A tryptophan near the amino terminus is the most distinctive residue of this site: a broad aromatic surface in a short helix, with an aspartate just before it and a leucine just after. It belongs to an HTH araC/xylS-type domain-containing protein from unclassified Paenibacillus, a member of a family that typically binds DNA through helix-turn-helix motifs. The binder is an 87-residue minibinder. Everything below, structures and binding effects alike, is computed; nothing has been measured.

The target sequence is: MDWLARMNRAMDYIEMNLTEEIEVDKVAQKACCSSHQFLRMFSYITNVTLTEYIRRRRLTLAAIDLQNNKAKVIDIAFKYGYESPVIFVRAFQLMHGVTPAKVRQEVIELKAYPRLSFHN
The starting binder is: DEEEEEEEDEEEDDEFSIGELKRMIKQIEAELKKMERSLKKLGDGEGEGGSEESERKRAENMRQIKILKKILKVFKQMAKELKEKQQ

A model of the two together, with the target as the first chain:
Amino acid sequence: MDWLARMNRAMDYIEMNLTEEIEVDKVAQKACCSSHQFLRMFSYITNVTLTEYIRRRRLTLAAIDLQNNKAKVIDIAFKYGYESPVIFVRAFQLMHGVTPAKVRQEVIELKAYPRLSFHN
Amino acid sequence: DEEEEEEEDEEEDDEFSIGELKRMIKQIEAELKKMERSLKKLGDGEGEGGSEESERKRAENMRQIKILKKILKVFKQMAKELKEKQQ
């Protein structure tokens, strides 16, 4: 199995489990390498840690959810694994520069963090 | 066989071998060539309107090419460093 296919499987696993707990060992298994190999290589390639990548992906999807549905901010926070709405709102503001409430009230173009994939 | 007694190569497998790096480099180079040909076809195929879909496909392909080139650079540097250690 070529390396790009293994990396795509790992990135697909992450993407499909953004609302669940993501285990590094399972991600690395999808890439057919050790957890240490995966984390080191990932950081070199992306310039961020896997944890930070996941956080950015979750906050991007949360912004899309806020714009596309009527779910309460508290429910979206819990959907993406935040223990409280306060923690979620702070993280959301740090990444997007605006509050979740403002994103829901207005059509705002937000900077998205696109997923890493090598599909063709 | 007693290779399993010391399959502790996993510490050394935390570093990719030169052979593995060379194989991955060649795979990425081949994929880059395919993507660059695909990008050229997307640009050549659009008329005056060049649909937004076609432009989005071009942009995504260019983003993937940039990422693959970064990966390639990283793997080539790792292979270079391992060769210097062998000497």
């Amino acid at each position: 199995m070529d390396w790009l296919a293994r990396m795509n499987r790992a990135m697909d696993y992450i993407e499909m489990n953004l609302t669940e707990e993501i285990e590094v060992d399972k991600v690395a298994q999808k890439a057919c390498c050790s957890s240490h190999q995966f984390l080191r290589m990932f950081s070199y390639i992306t310039n961020v840690t896997l944890t930070e990548y996941i956080r950015r992906r979750r906050l991007t999807l949360a912004a899309i959810d806020l714009q596309n549905n009527k779910a309460k901010v508290i429910d979206i926070a819990f959907k993406y694994g935040y223990e409280s709405p306060v923690i979620f709102v702070r993280a959301f503001q740090l990444m997007h520069g605006v509050t979740p409430a403002k994103v829901r009230q207005e059509v705002i173009e937000l900077k998205a963090y696109p997923r890493l994939s090598f599909h063709n | 066989d007693e290779e399993e007694e010391e399959e502790e190569d996993e510490e050394e497998d935390d570093e990719f071998s030169i052979g593995e790096l060379k194989r991955m480099i060649k795979q990425i180079e081949a994929e880059l060539k395919k993507m660059e040909r695909s990008l050229k076809k997307l640009g050549d195929g659009e008329g005056e309107g060049g649909s937004e879909e076609s432009e989005r496909k071009r942009a995504e392909n260019m983003r993937q090419i940039k990422i693959l080139k970064k990966i390639l650079k990283v793997f080539k540097q790792m292979a270079k460093e391992l060769k210097e250690k062998q000497q």

The tryptophan is Trp3 of the target. Around it lie target residues Asp2, Leu4 and Arg6, the helix from His36 to Ile45, and a loop ending in Phe118, His119 and Asn120. The binder approaches with two helices. In the starting model, Met24, Ile28, Ile71 and Phe75 of the binder lie against Trp3, while its Glu15 forms a salt bridge with target Arg40.

One mutant combines methionine 35 to valine, asparagine 61 to glutamine, isoleucine 67 to glutamate and phenylalanine 75 to alanine. With these changes, predicted binding to the target gets worse. Ile67 touches target Leu116 and Phe118, and Phe75 touches Trp3 and Met41; the mutant has no reliable modelled placement. A likely contributor is the charge of Glu67, which suits these nonpolar neighbors poorly. The starting design remains the current lead.

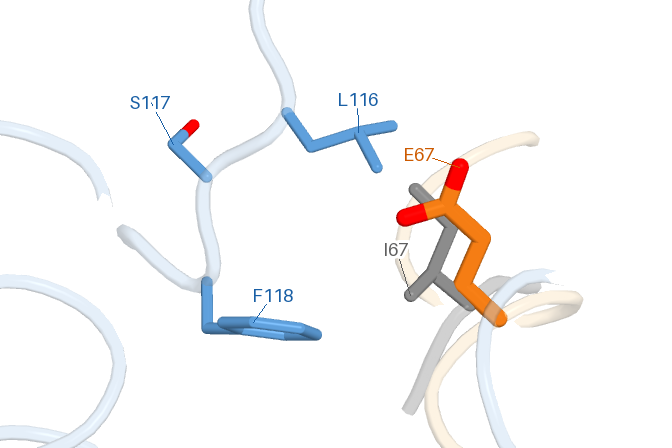
Isoleucine 67 to glutamate, shown near target Leu116, Ser117 and Phe118, with the old side chain gray, the new one orange and the target blue. These views use one predicted model apiece and draw its polar contacts as dashes; only those that persist from model to model count as bonds in the text.

The next mutant carries glutamine 27 to valine, methionine 35 to threonine, arginine 63 to phenylalanine and glutamine 64 to tryptophan. The interface is predicted to be less stable than in the current lead, which stays unchanged. Gln27 rests on target Asp2 and its side chain hydrogen-bonds to the backbone of Trp3. Valine cannot make that bond, which may explain part of the loss, though the model does not settle on a pose.

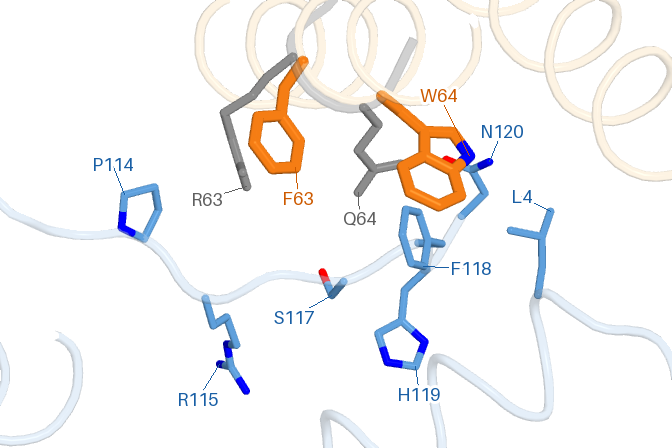
Glutamine 64 to tryptophan and arginine 63 to phenylalanine, laid onto the earlier design's pose near target Leu4, Pro114 and Phe118.

Another mutant joins isoleucine 28 to methionine, leucine 68 to histidine and lysine 70 to isoleucine. For binding to the target, the set is predicted to be harmful, and it is not carried forward. Ile28 touches Trp3, Leu68 touches Leu4 and Phe118, and the Lys70 side chain hydrogen-bonds to the backbone of target Ile45. Isoleucine at 70 cannot replace that bond, a plausible reason, but no trustworthy pose shows which change matters most.

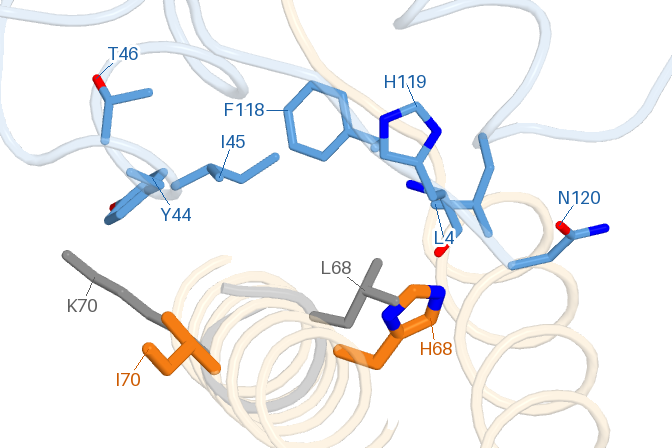
Lysine 70 to isoleucine and leucine 68 to histidine, near target Leu4, Tyr44, Ile45 and Phe118.

Four changes come together here: methionine 24 to phenylalanine, glutamine 27 to glutamate, lysine 34 to serine and valine 74 to leucine. They are predicted to enhance affinity, and all four enter the current lead. Phe24 keeps Trp3 and adds Arg6; Glu27 keeps Asp2 and the Trp3 backbone and adds Leu4, despite sitting near Asp2 with the same charge. Leu74 keeps Tyr44 and adds Met41, perhaps because it is larger than valine. Binder residue 34 has no steady contact before or after. The gain belongs to the set.

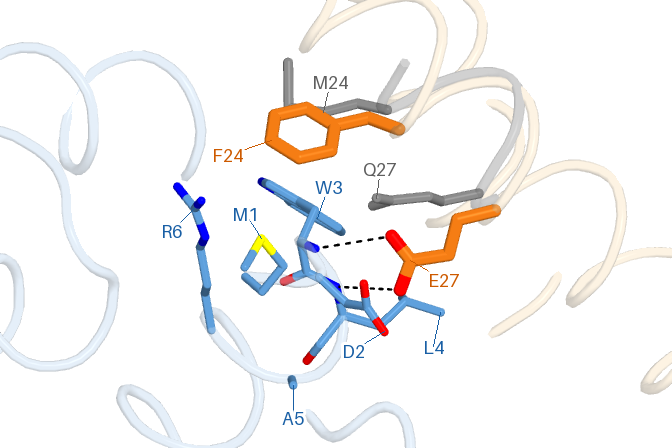
Glutamine 27 to glutamate and methionine 24 to phenylalanine, near target Asp2, Trp3, Leu4 and Arg6.

On this lead, a mutant introduces glutamate 27 to tyrosine, arginine 63 to glutamate and phenylalanine 75 to aspartate. Its recognition of the target is predicted to be far poorer than in the current lead, which stands. Phe75 lies against Trp3 and Met41, and an aspartate there would probably put charge where the target offers nonpolar surface. Arg63 touches Pro114, and Glu27 holds the Trp3 and Leu4 backbone; the modelled pose is too uncertain to separate the three.

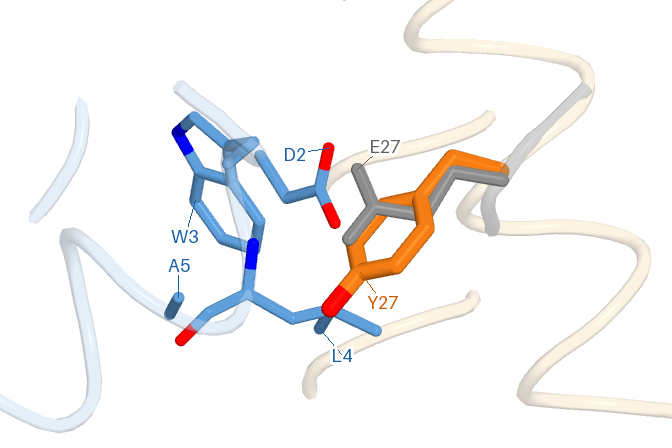
Glutamate 27 to tyrosine, laid onto the earlier design's pose near target Asp2, Trp3 and Leu4.

Now, when it comes to glutamate 5 to threonine, aspartate 14 to leucine, arginine 63 to tyrosine and isoleucine 71 to leucine, predicted binding gets worse, and the lead is kept. Residue 5 touches nothing in either model, and Leu71 keeps Ile71's contacts with Trp3 and Ile45. Tyr63 trades Pro114 for light contact with Thr46 and Leu116. Asp14 rests on target Ser34 and bonds to Gln37 through its own backbone; Leu14 merely grazes Gln37, a loss that may contribute.

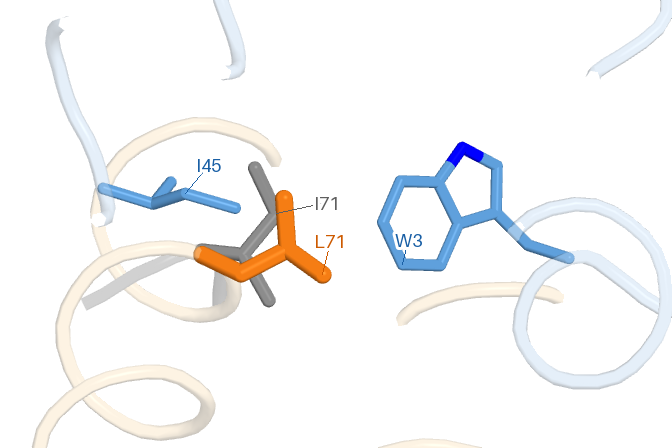
Isoleucine 71 to leucine, near target Trp3 and Ile45.

A further mutant holds phenylalanine 16 to arginine, phenylalanine 24 to valine and methionine 35 to asparagine. Its interface is expected to be about as stable as before, so the lead does not change. The binder shifts in its modelled pose. Arg16 loses Gln37 and Met41, and Val24 keeps Trp3 but not Arg6, while residue 35 gives up only a faint contact with Asn120. In exchange, Glu27 gains a salt bridge with Arg6 and Ile28 meets Trp3; such gains may offset the losses.

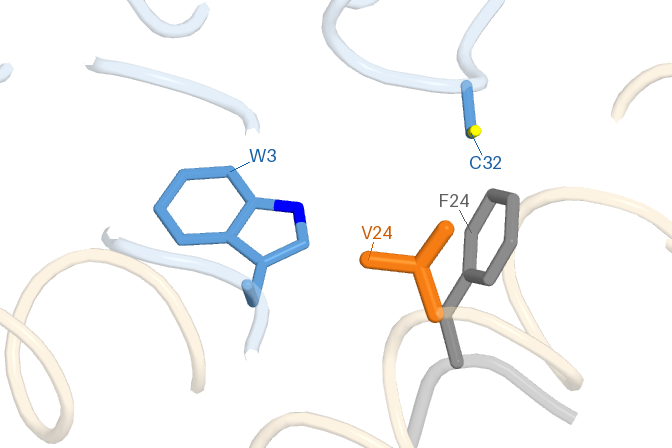
Phenylalanine 24 to valine, with the old binder laid onto the new pose, near target Trp3 and Cys32.

With phenylalanine 24 to valine again, now beside glutamate 27 to lysine and isoleucine 67 to arginine, the combination is predicted to be strongly harmful for binding, and it is set aside. Ile67 sits among target Ile45, Leu116 and Phe118, where a charged arginine is probably a poor match. Glu27 also loses its place near Asp2, Trp3 and Leu4, since no dependable pose remains.

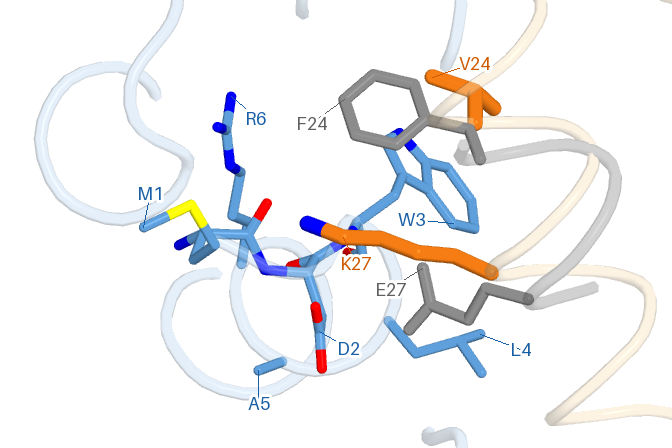
Glutamate 27 to lysine and phenylalanine 24 to valine, laid onto the earlier design's pose near target Asp2, Trp3, Leu4 and Arg6.

Arginine 63 to tyrosine, lysine 73 to histidine and phenylalanine 75 to tryptophan are made together. They seem to enhance affinity, as far as the prediction goes, and all three join the current lead. Trp75 keeps Trp3 and Met41 and adds Gln37, plausibly because its aromatic surface is larger. His73 turns a slight contact with Tyr44 into a closer one with a hydrogen bond, and Tyr63 moves from Pro114 to Phe118. The pose shifts too, so the three cannot be ranked.

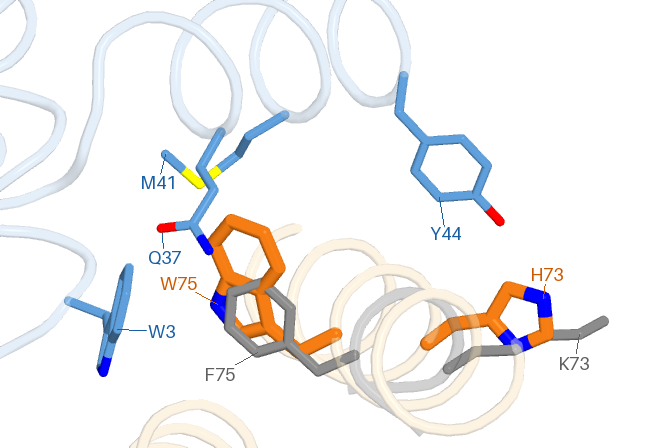
Phenylalanine 75 to tryptophan and lysine 73 to histidine, with the old binder laid onto the new pose, near target Trp3, Gln37, Met41 and Tyr44.

The following mutant has glutamate 31 to asparagine, glutamine 64 to tyrosine, isoleucine 67 to phenylalanine and leucine 68 to phenylalanine. Its recognition of the target is predicted to be far poorer than in the current lead, which is retained. Ile67 touches Leu4, Ile45 and Phe118, and Leu68 touches Leu4. Both replacements are nonpolar but bulkier, so crowding is a possible cause. Glu31 and Gln64 also hold target backbone through their side chains, and the uncertain pose leaves their share open.

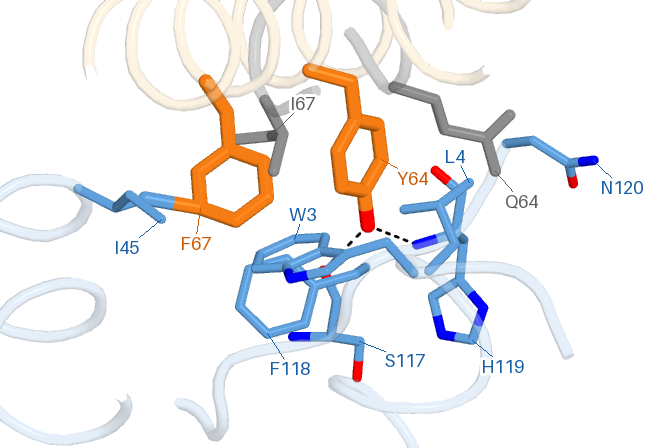
Glutamine 64 to tyrosine and isoleucine 67 to phenylalanine, near target Leu4, Ile45, Phe118 and His119.

When it comes to glutamate 15 to tryptophan, isoleucine 28 to tyrosine and glutamate 60 to glutamine, predicted binding gets much worse, and none is kept. Glu15 pairs with Arg40 and hydrogen-bonds to His36; tryptophan has no charge to offer Arg40, a likely part of the problem. Ile28 touches Trp3 and Glu60 touches Asn120, but the mutant's placement is unreliable.

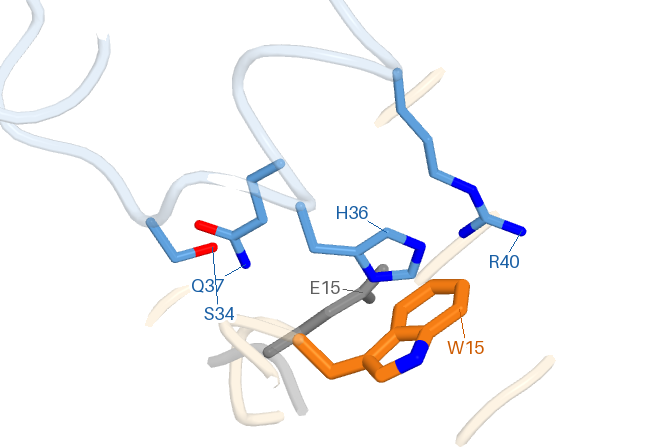
Glutamate 15 to tryptophan, laid onto the earlier design's pose near target His36, Gln37 and Arg40.

Glutamate 15 to leucine is tested alone. The interface is predicted to be far less stable, and the lead keeps its glutamate. Here the effect belongs to one change: leucine can neither pair with Arg40 nor hydrogen-bond to His36 through its side chain, which probably accounts for the loss.

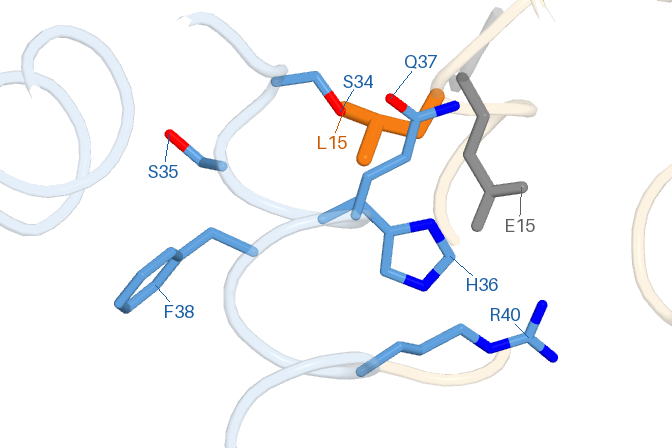
Glutamate 15 to leucine, laid onto the earlier design's pose near target His36, Gln37 and Arg40.

One mutant gathers phenylalanine 16 to valine, isoleucine 71 to tryptophan, histidine 73 to threonine and leucine 74 to phenylalanine. For binding, the set is predicted to be severely harmful, and it is dropped. Trp71 reaches Trp3, Met7 and Ile45 as well as Met41, and Phe74 keeps its neighbors. Yet Val16 has only light contact with Cys33 and Gln37, and Thr73 loses its hydrogen bond to Tyr44. The smaller side chains may cost something, but the contacts do not fully explain so large a drop.

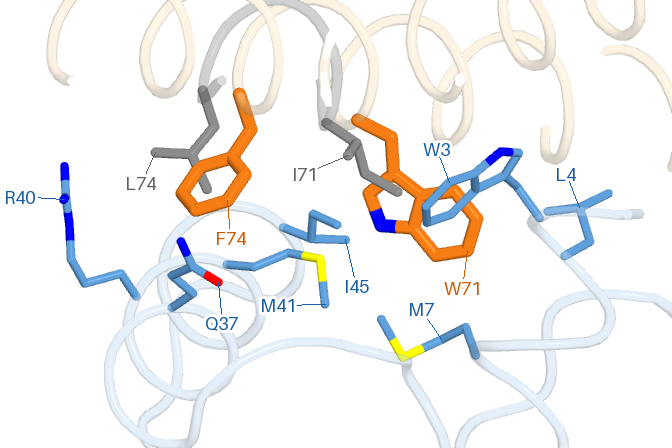
Isoleucine 71 to tryptophan and leucine 74 to phenylalanine, near target Trp3, Met7, Met41 and Ile45.

Serine 17 to glutamate is a single change. It seems to enhance affinity greatly, by prediction, and becomes part of the current lead. Ser17 has no steady partner, whereas Glu17 hydrogen-bonds to Gln37, as Glu20 now does too. Phe16 leaves Gln37 and His73 loses its bond to Tyr44, so the new polar contacts probably outweigh those losses.

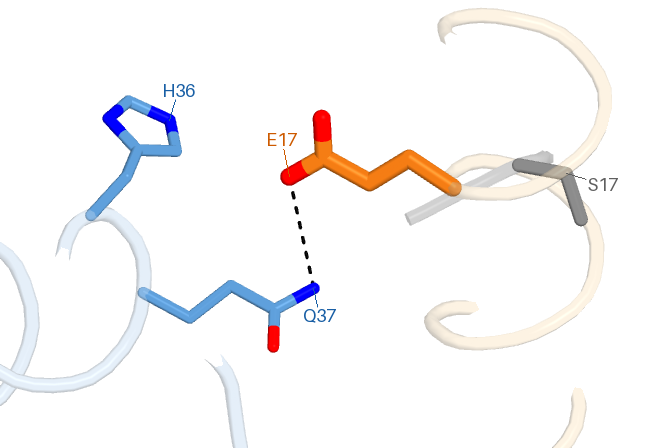
Serine 17 to glutamate, near target His36 and Gln37.

Glutamate 20 to asparagine, isoleucine 67 to tryptophan, tryptophan 75 to glutamine and methionine 78 to aspartate form another mutant. Its recognition of the target is predicted to be far poorer than in the current lead, which remains. Trp75 covers Trp3, Gln37 and Met41, and glutamine probably gives up the aromatic part of that contact. Glu20, Ile67 and Met78 change as well, and no firm pose divides the blame.

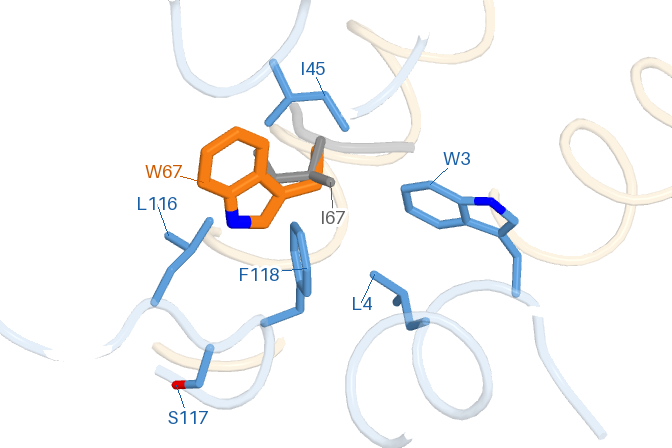
Isoleucine 67 to tryptophan, near target Leu4, Ile45, Leu116 and Phe118.

Isoleucine 71 to leucine returns, this time alone. Predicted binding stays about where it was, and the lead keeps isoleucine. Leu71 holds Met41 and adds Trp3, while His73 loses Tyr44. The two side chains are alike in size and polarity, which fits the small effect.

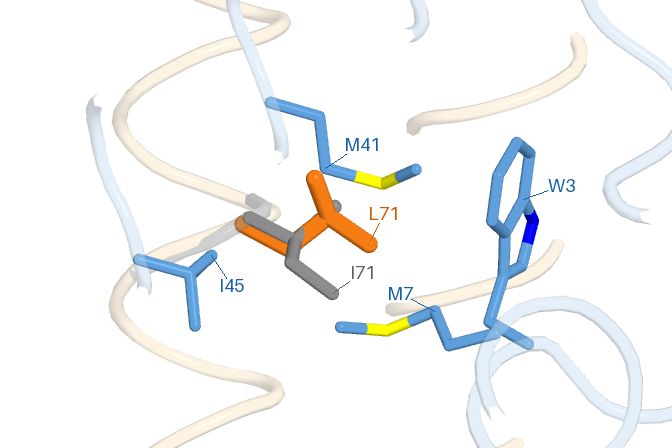
Isoleucine 71 to leucine, near target Trp3, Met7, Met41 and Ile45.

The best design overall is therefore the lead with glutamate 17, predicted to bind far better than the start. It carries eight changes: Phe24, Glu27, Ser34 and Leu74, then Tyr63, His73 and Trp75, then Glu17.

The final binder is: DEEEEEEEDEEEDDEFEIGELKRFIKEIEAELKSMERSLKKLGDGEGEGGSEESERKRAENMYQIKILKKILHLWKQMAKELKEKQQ

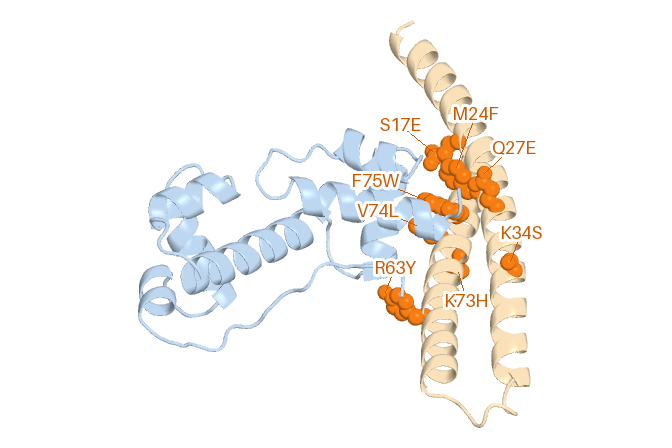
The whole final complex, with the target pale blue, the binder pale orange and the side chains that differ from the start as orange spheres.

What this target wants, as far as the predictions favor anything, is a nonpolar core with polar side chains around it. Position 75 favors a broad aromatic against Trp3 and Met41; alanine, aspartate and glutamine all appear in losing sets. Position 67 favors isoleucine beside Leu4, Ile45 and Phe118; charged and bulky aromatic replacements both fare badly, though always in company. Position 71 accepts isoleucine or leucine equally.

Around this core, the clearest evidence comes from single changes: glutamate at 17, facing Gln37, is strongly favored, and replacing glutamate 15 with leucine is strongly disfavored. The final model, however, shows Arg40 paired with Glu81 rather than Glu15, so the exact role of 15 stays open. Glutamate at 27 suits Arg6 and the Trp3 backbone, while valine, tyrosine and lysine there occur only in losing sets. Position 24 is less settled, since valine appears in both a neutral set and a poor one. The main things to avoid are charge within the nonpolar core and loss of the acid at 15.